Mutating an antibody Fv against a DUF3052 domain-containing protein

Target, a DUF3052 domain-containing protein from Deinococcus: MHLKPELRIQVFGEPQPTPEEHITGNTTADPDAVVAHAHNQQELEALLPDLRGAIKKNTLIWLLYPKGNKAFHRDTIHTFMRTQGLQGTSMISVDKIWSAMRFKMLD

Starting Fv, numbered sequentially along each chain: VH: EVQLVESGGGLVQPGGSLRLSCAASGFTVSDYNMHWVRQAPGKGLEWVGWIDIEHDVTNYADSVKGRFTISADTSKNTAYLQMNSLRAEDTAVYYCARAIDVTSPSGPLDNYLAYWGQGTLVTVSS VL: DIQMTQSPSSLSASVGDRVTITCRASQDIYKKVAWYQQKPGKAPKLLIYSASTLQSGVPSRFSGSGSGTDFTLTISSLQPEDFATYYCQQDYDMPLTFGQGTKVEIK

Structure prediction before any mutation:
């Protein structure tokens, strides 16, 4: 994820188990970057209204999600997020448990 | 015509460093995911890492994480692999590769390697 | 990491034979598979992506099939130029991983 230390970072959701690249939030208003954690679709849907309220055109957006979940994986996440106006741009492995997808706002 | 040309391979001592270059032509390097893949002599393919230049994203295989760094210079249309703390097991032909460009909404996330360079040999030996 | 296991590790066949190479993923990867051909001293060449989509310029005797965990590369009528090693690769999750290869020898 390579988030610079000077960024204002807002964290969403429960990062458990703790990711190897564990981002601690430092703001609750006007973030430069948002880092969300969701274990399933229900958790993603629950955090999304607050996440949407926090992001702007150039906000960095990362979603961490667990590997190996047949009901909640890269394709289901990307398809759902596109219905919410968010386009996936990159996907990385964080560790053995977590993957992360980067998004940008559509239009 | 899309072309990728690796250079900078050679013989290096264990613990040494080497920088590989991947000069691209026929496309703009920042428009595509650029990958490094290596192949030890007589062995299969091993993914090393990749860069998304536009979004400043990199990711690495565990075997090289912390030792190798992928970067790019868009003014030279070139990607780089900086290899530090080299070990005997890093001996391989190193390829750079460009991901396929698909027009689907999932296309930016796809990493099927459509174009490859010729490779450059790195030998790590005392 | 997702392991890709190819079978067989090598085979010998005559010109005109139908050749089948299989690849098994350690988890469901849906259709996120590519197949590569590599000739001695050369870089790999992409043949098939998304399990069954033929890359531009690849002869129609090559085909791919499968979804989930089991995938197949088929050469319908083996030609002398098909002597090579073939690799599968998953593109479901990082890190990208390859099968160990299948060497095809022409009698």
């Amino acid at each position: 994820m390579h988030l610079k230390p000077e960024l204002r970072i807002q964290v969403f959701g429960e990062p458990q188990p703790t990711p190897e690249e564990h981002i601690t939030g430092n703001t609750t208003a006007d973030p430069d970057a948002v880092v969300a954690h969701a274990h399933n679709q229900q958790e993603l849907e629950a955090l999304l209204p607050d996440l949407r309220g926090a992001i702007k055109k150039n906000t960095l957006i990362w979603l961490l999600y667990p590997k190996g979940n047949k009901a909640f994986h890269r394709d289901t996440i990307h398809t759902f997020m596109r219905t919410q106006g968010l386009q996936g741009t990159s996907m990385i492995s964080v560790d053995k448990i977590w993957s992360a997808m980067r998004f940008k706002m559509l239009d | 015509e899309v072309q990728l040309v690796e250079s900078g391979g050679g013989l290096v001592q264990p613990g040494g460093s080497l920088r590989l270059s991947c000069a691209a032509s026929g496309f703009t390097v920042s428009d595509y995911n650029m990958h490094w893949v290596r192949q030890a002599p007589g062995k299969g393919l091993e993914w090393v890492g990749w860069i998304d230049i536009e979004h400043d994203v990199t990711n690495y295989a565990d075997s090289v994480k912390g030792r190798f760094t992928i970067s790019a210079d868009t003014s030279k249309n070139t990607a780089y692999l900086q290899m530090n703390s080299l070990r005997a097991e890093d001996t391989a032909v190193y390829y750079c590769a460009r991901a396929i460009d698909v027009t689907s909404p999932s296309g930016p996330l796809d990493n099927y390697l459509a174009y490859w360079g010729q490779g450059t040999l790195v030998t790590v030996s005392s | 990491d997702i392991q890709m296991t190819q079978s067989p590790s090598s085979l010998s066949a005559s010109v005109g034979d139908r050749v089948t190479i299989t690849c098994r993923a350690s988890q469901d990867i849906y259709k996120k598979v590519a197949w590569y051909q590599q000739k001695p001293g050369k870089a790999p060449k992409l043949l098939i992506y998304s399990a069954s989509t033929l890359q531009s310029g690849v002869p129609s005797r090559f085909s791919g099939s499968g979804s989930g965990t089991d995938f197949t590369l088929t050469i319908s009528s083996l030609q002398p130029e098909d002597f090579a090693t073939y690799y599968c690769q998953q593109d479901y999750d990082m890190p990208l991983t390859f099968g160990q290869g299948t060497k095809v020898e022409i009698k």

All structures and binding outcomes here were predicted computationally, and none was measured in an assay.

1. The first mutation was heavy-chain N59V, in CDR-H2. N59 lay against target I92 and hydrogen-bonded to the backbone of target S93. When N59V was modeled, the complex was greatly destabilized, so the starting design remained the current lead. Valine still touched I92, but its side chain cannot form hydrogen bonds, and losing the bond to S93 probably accounted for much of the cost.

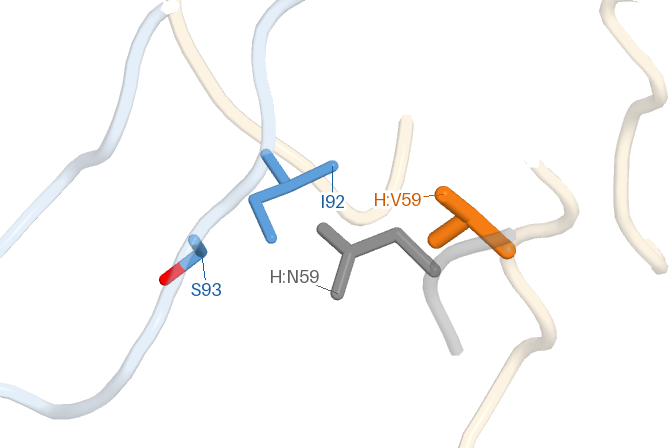
Heavy-chain N59V beside target I92 and S93, with the old side chain in gray, the new one in orange and target residues in blue. Each close-up shows one of several predicted models, with close polar atoms joined by dashes; only those that persist from model to model count as bonds in the text.

2. Light-chain P95E replaced a CDR-L3 proline that only grazed target S93. The variant was predicted to bind far less strongly and was dropped. Glutamate also just grazed S93, but hydrogen bonds were lost elsewhere, from heavy-chain N59 to target S93 and from light-chain Y30 to target H73. Proline restricts the backbone, so it may have held the loop in a shape that positioned its neighbors.

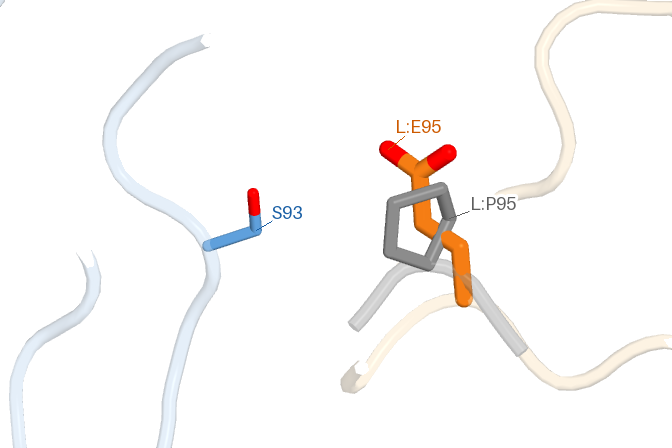
Light-chain P95E near target S93.

3. Light-chain P95I put a hydrophobic side chain in place of the same proline at the edge of target S93. Carrying it, the modeled complex appeared much less stable than the current lead, which was retained. The binder could not be placed reliably on the target. With both a charged and a hydrophobic replacement faring badly, the proline's constraint on the backbone seemed the important feature.

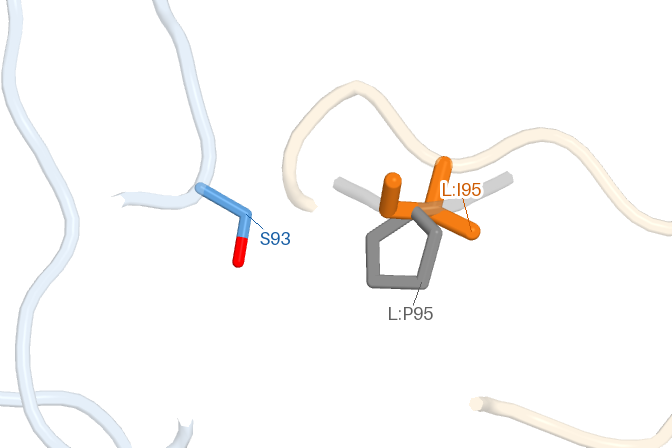
Light-chain P95I near target S93.

4. This step combined heavy-chain N59G and P108F with light-chain D93N and P95I. Heavy-chain N59 had contacted target I92 and S93, and P108 had skimmed target Q87, G88 and T89. Light-chain D93 had formed a salt bridge with target K67 and a hydrogen bond with target S99, while P95 grazed S93. When the set was modeled, the complex was severely destabilized, and the lead stood. No dependable binding geometry emerged. P95I had done this alone, so little could be learned about the other mutations.

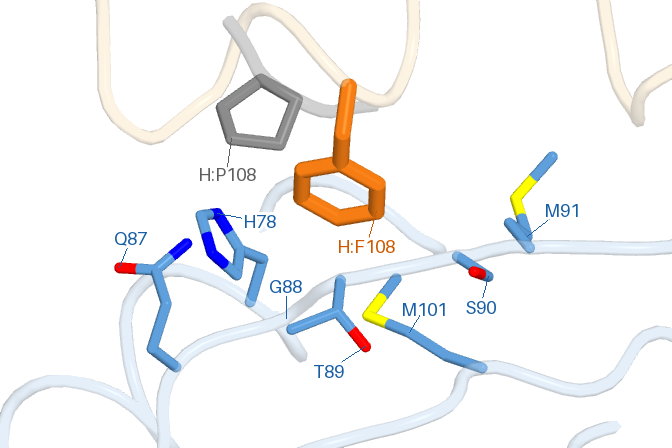
Heavy-chain P108F with target H78, Q87 to M91, and M101.

5. Heavy-chain N59S and D110E were made with light-chain D93W and M94F. Heavy-chain N59 had bonded to the target S93 backbone, and D110 had paired with target R74. Light-chain D93 had engaged target K67 and S99, while M94 bonded to K67 through its backbone and rested on target I92 and S93. The variant was expected to bind much more weakly and was discarded. The tryptophan spread over target K67, M91 to S93, and S99, and the phenylalanine touched I92 and made a backbone hydrogen bond with M91. However, the serine lost steady contact, and the salt bridges from heavy-chain 110 and light-chain 93 disappeared. Aromatic bulk apparently did not make up for these polar interactions, though no mutation was isolated.

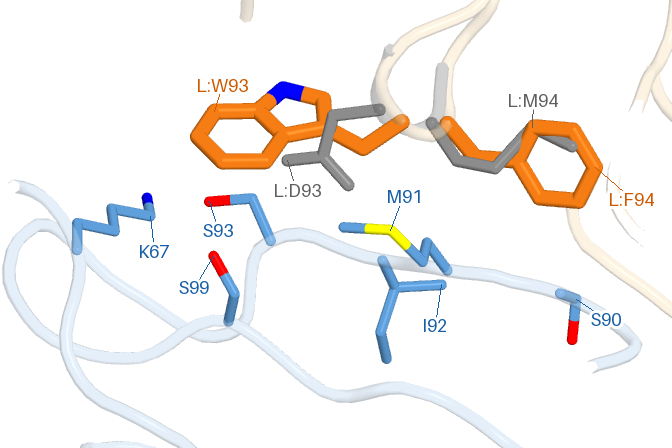
Light-chain D93W and M94F with target K67, S90 to S93, and S99, the old binder overlaid on the new pose.

6. Light-chain Y30R changed a CDR-L1 tyrosine that leaned on target H73 and hydrogen-bonded to it. With Y30R, the predicted complex appeared more stable than the current lead, and this variant took its place. Arginine kept touching H73 and added a salt bridge to D75 on the target helix, while light-chain K32 settled against target R74. The new charge pair probably outweighed the lost hydrogen bond.

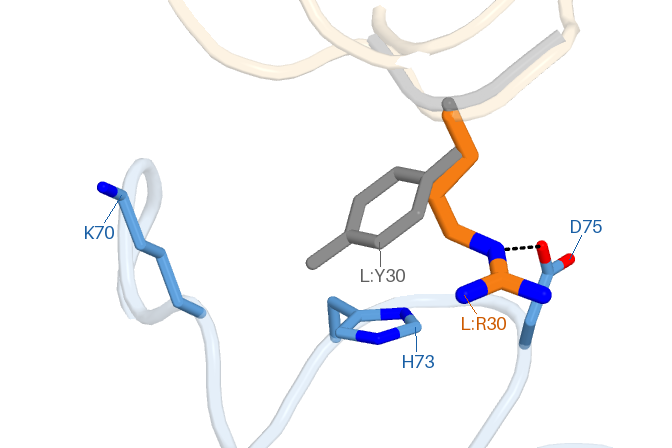
Light-chain Y30R with target K70, H73 and D75.

7. Heavy-chain S106D altered a CDR-H3 serine in faint contact with target H78. When it was modeled, the stability of the complex was essentially unaffected, and the mutation was not kept. Aspartate hydrogen-bonded to H78, while light-chain K32 lost its packing against target R74. A bond at the rim of an interface competes with water, which may explain why it added so little.

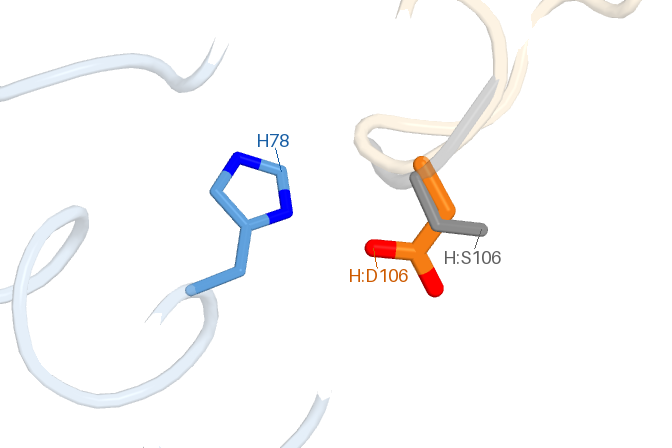
Heavy-chain S106D beside target H78.

8. Heavy-chain L109Q replaced the CDR-H3 leucine nestled among target H78, G88, T89, S90 and M101. The variant was predicted to bind less strongly, and the lead was unchanged. Glutamine made no lasting contact. Heavy-chain P108 moved against target G88 and M101, and heavy-chain P105 lost its backbone bond to target Q87. This spot between helix and strands seemed to need a nonpolar side chain, as a polar amide is costly to bury without partners.

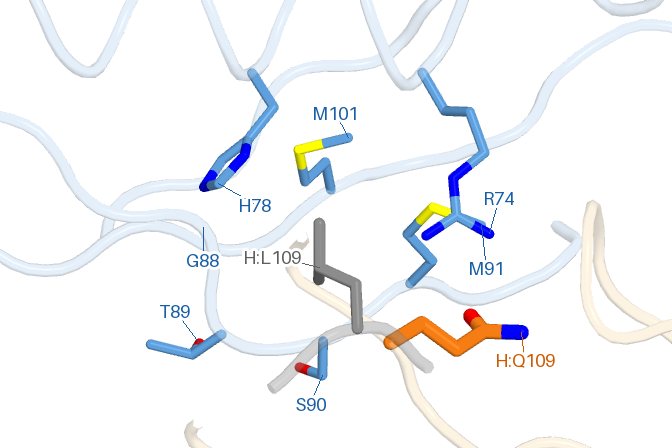
Heavy-chain L109Q with target R74, H78, G88 to M91, and M101.

9. Heavy-chain I53L, E54K and V102L were combined with the reversion light-chain R30Y. None of the heavy-chain residues had steadily touched the target, whereas R30 had contacted target H73 and D75. Carrying these mutations, the modeled complex appeared about as stable as the current lead, which stayed. The new heavy-chain residues also remained out of contact. Tyrosine traded the D75 salt bridge for its former bond to H73, and light-chain Y92 gained bonds to target H73 and R74. Those may have offset the reversion, but the individual effects could not be separated.

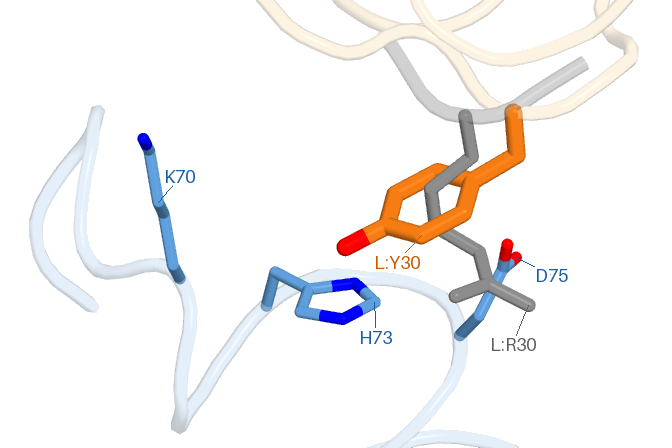
Light-chain R30Y with target K70, H73 and D75.

10. Heavy-chain H55L and V57Y were made with light-chain M94E and P95T. Heavy-chain H55 had touched target T89 and R102, with a backbone bond to R102, and V57 had rested on target W62 and S90. Light-chain M94 had contacted target K67, I92 and S93, and P95 had grazed S93. When modeled, the complex was strongly destabilized, and the set was dropped. The leucine touched W62 and R102 without the backbone bond, and the threonine made no steady contact. The glutamate paired with K67 and bonded to target S99. The tyrosine took over the I92 and S93 contacts that heavy-chain N59 lost. Displacing N59 and removing P95 were both plausible causes.

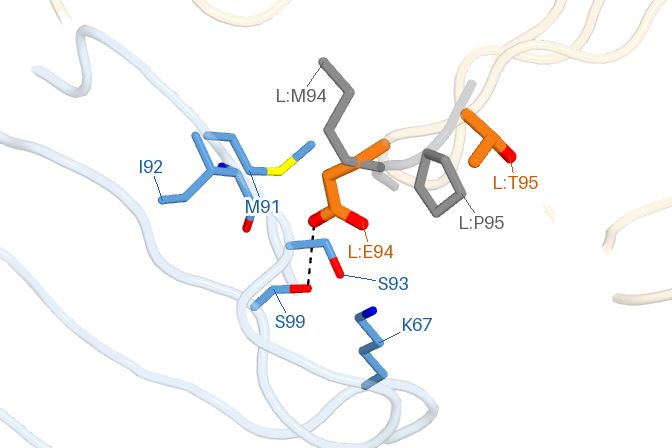
Light-chain M94E and P95T with target K67, M91 to S93, and S99.

11. This step introduced heavy-chain N33Y and P108T with light-chain K32Y and M94K. Heavy-chain N33, in CDR-H1, had no steady contact, and P108 skimmed target Q87 to T89. Light-chain K32 paired with target D75 but sat against the like-charged target R74, and M94 contacted target K67, I92 and S93. The variant was predicted to bind more strongly and became the current lead. Heavy-chain Y33 hydrogen-bonded to the T89 backbone, and T108 to Q87 and the G88 backbone. Light-chain Y32 lay against R74 and D75 and bonded to D75, while K94 kept the methionine's contacts and added a bond to the target M91 backbone. Satisfying exposed backbone groups and relieving the charge repulsion may both have helped, but the credit belonged to the set as a whole.

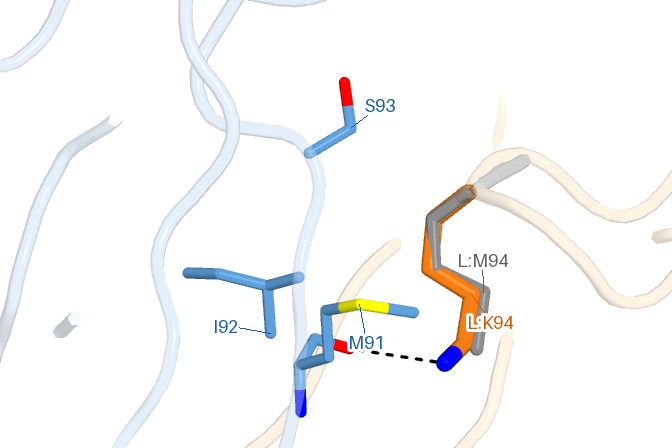
Light-chain M94K with target M91, I92 and S93.

12. Light-chain R30Y was now made alone, replacing the arginine that touched target H73 and formed a salt bridge with target D75. Carrying it, the predicted complex appeared less stable than the current lead, so arginine stayed. Tyrosine only brushed D75 and did not regain its bond to H73. Together with step 6, this supported a preference for positive charge here, which the accompanying mutations in step 9 may have masked.

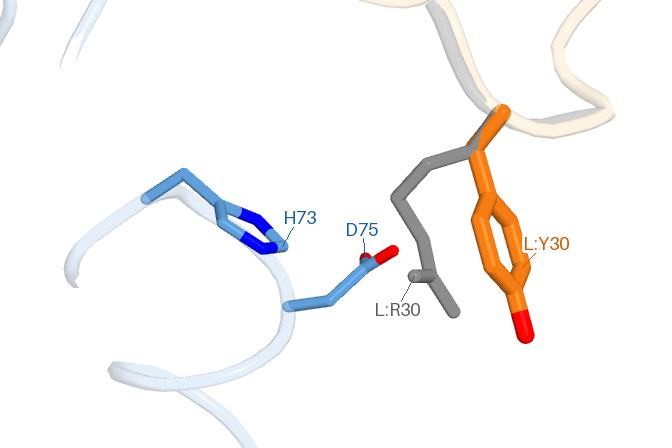
Light-chain R30Y with target H73 and D75.

13. Heavy-chain W50F changed a CDR-H2 tryptophan that rested on target S90. When W50F was modeled, the complex was stabilized, and the variant became the current lead. Phenylalanine lay against target I92 instead. The smaller, wholly nonpolar ring probably found a better match in isoleucine than the indole had in serine.

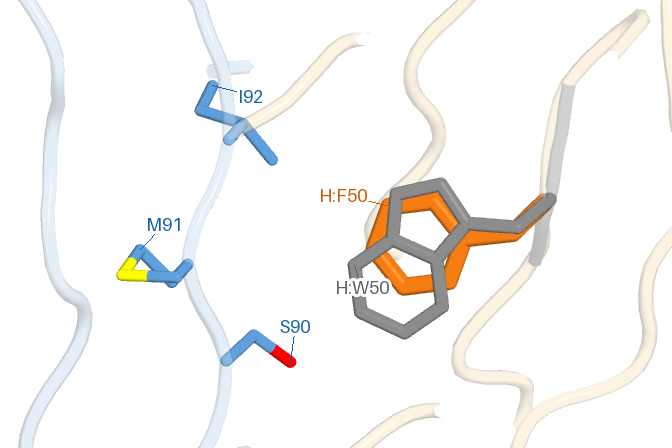
Heavy-chain W50F with target S90, M91 and I92.

14. Heavy-chain L109F enlarged the residue seated among target H78, G88 to S90, and M101. The variant was expected to bind about as strongly and was not adopted. Phenylalanine kept those contacts and reached target M91, but heavy-chain T108 lost its bond to target Q87, and heavy-chain D110 lost its salt bridge to target R74. The site seemed to accept a larger hydrophobic group, with the extra packing offset by disturbed neighbors.

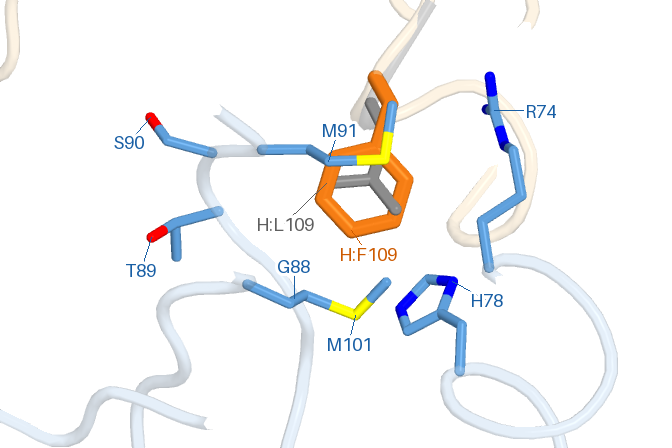
Heavy-chain L109F with target R74, H78, G88 to M91, and M101.

15. Heavy-chain S106G removed the side chain of the serine that lightly touched target H78. With glycine, the modeled complex appeared about as stable as the current lead, so serine was retained. Contact with H78 stayed marginal. Since serine, aspartate and glycine all behaved similarly, this side chain probably contributed little.

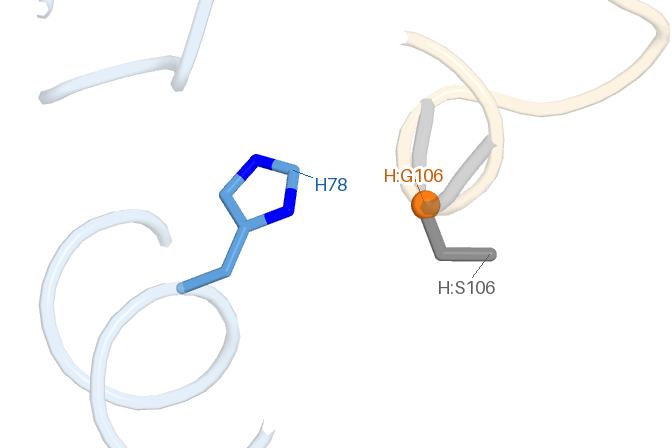
Heavy-chain S106G beside target H78.

16. Heavy-chain Y33S and H55Y were combined with light-chain R30E and K94I. Heavy-chain Y33 had bonded to the target T89 backbone, and H55 had contacted target T89 and R102. Light-chain R30 had paired with target D75, and K94 had bonded to the target M91 backbone beside I92 and S93. When the set was modeled, the complex was destabilized, and the lead stood. The tyrosine preserved the histidine's contacts and added a bond to target K104. The serine lost contact, however, and the isoleucine touched M91 without bonding to it. The glutamate bonded to target H73 but brought negative charge close to D75. That repulsion and the lost backbone bonds were likely contributors, though none was tested alone.

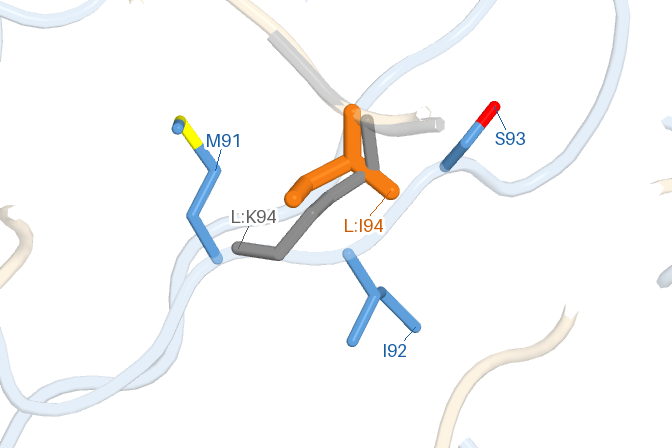
Light-chain K94I with target M91, I92 and S93.

17. Heavy-chain D52N, H55W and N59M were made with light-chain K94D. Heavy-chain D52 had hydrogen-bonded to target S90, H55 to target R102 through its own backbone, and N59 to the target S93 backbone. Light-chain K94 had bonded to target K67 and M91. The variant was predicted to bind far less strongly and was discarded. All those bonds vanished. The asparagine had no steady contact, the tryptophan only touched R102, the methionine grazed S93, and the aspartate rested on S93. Heavy-chain F50 also left target I92, and heavy-chain D62 lost a salt bridge to target K96. The grip along the target strands seemed to have loosened broadly, with no single mutation identifiable as the cause.

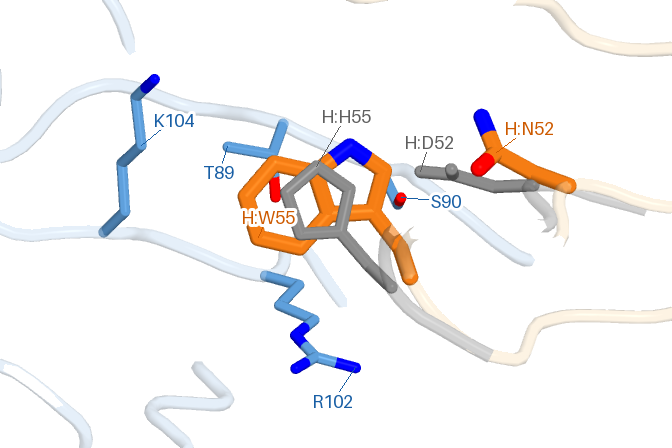
Heavy-chain H55W and D52N with target T89, S90, R102 and K104.

The best design overall came from step 13 and carried heavy-chain N33Y, W50F and P108T with light-chain Y30R, K32Y and M94K. Its interface was modeled with confidence, and it was predicted to bind far more strongly than the starting design.

Final sequence: VH: EVQLVESGGGLVQPGGSLRLSCAASGFTVSDYYMHWVRQAPGKGLEWVGFIDIEHDVTNYADSVKGRFTISADTSKNTAYLQMNSLRAEDTAVYYCARAIDVTSPSGTLDNYLAYWGQGTLVTVSS VL: DIQMTQSPSSLSASVGDRVTITCRASQDIRKYVAWYQQKPGKAPKLLIYSASTLQSGVPSRFSGSGSGTDFTLTISSLQPEDFATYYCQQDYDKPLTFGQGTKVEIK

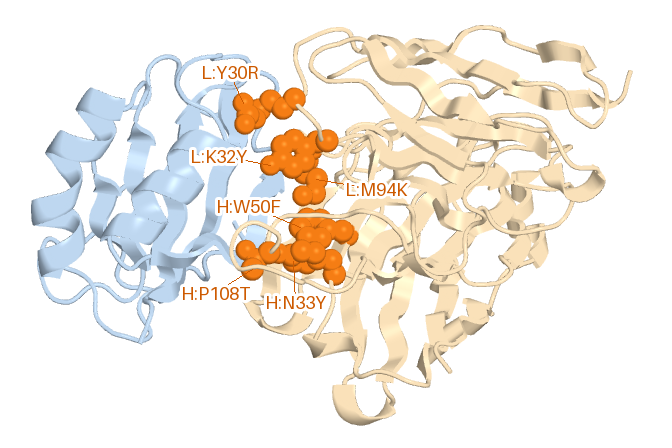
The whole final complex, with the target in pale blue, the binder in pale orange and side chains that differ from the start as orange spheres.

Along the target strand from Q87 to S93, the predictions favored side chains that hydrogen-bond to the target backbone. Heavy-chain N59 was the clearest case, while heavy-chain Y33 and T108 and light-chain K94 were supported only as part of a group. They also favored nonpolar packing, with phenylalanine at heavy-chain 50 against target I92, and leucine or phenylalanine at heavy-chain 109 between target H78 and M101.

Around the target helix, the favored design matched charges, with light-chain R30 on target D75, heavy-chain D110 on target R74 and the neutral light-chain Y32 against both. It also retained light-chain D93 at target K67, heavy-chain D52 at target S90 and heavy-chain H55 at target R102, although these were never varied alone. Heavy-chain 106 was tolerant of the changes tried. The predictions argued against replacing light-chain P95, removing the hydrogen bond from heavy-chain 59 or putting a polar side chain at heavy-chain 109. Less directly, they also disfavored negative charge beside target D75 and trading salt bridges for bulk.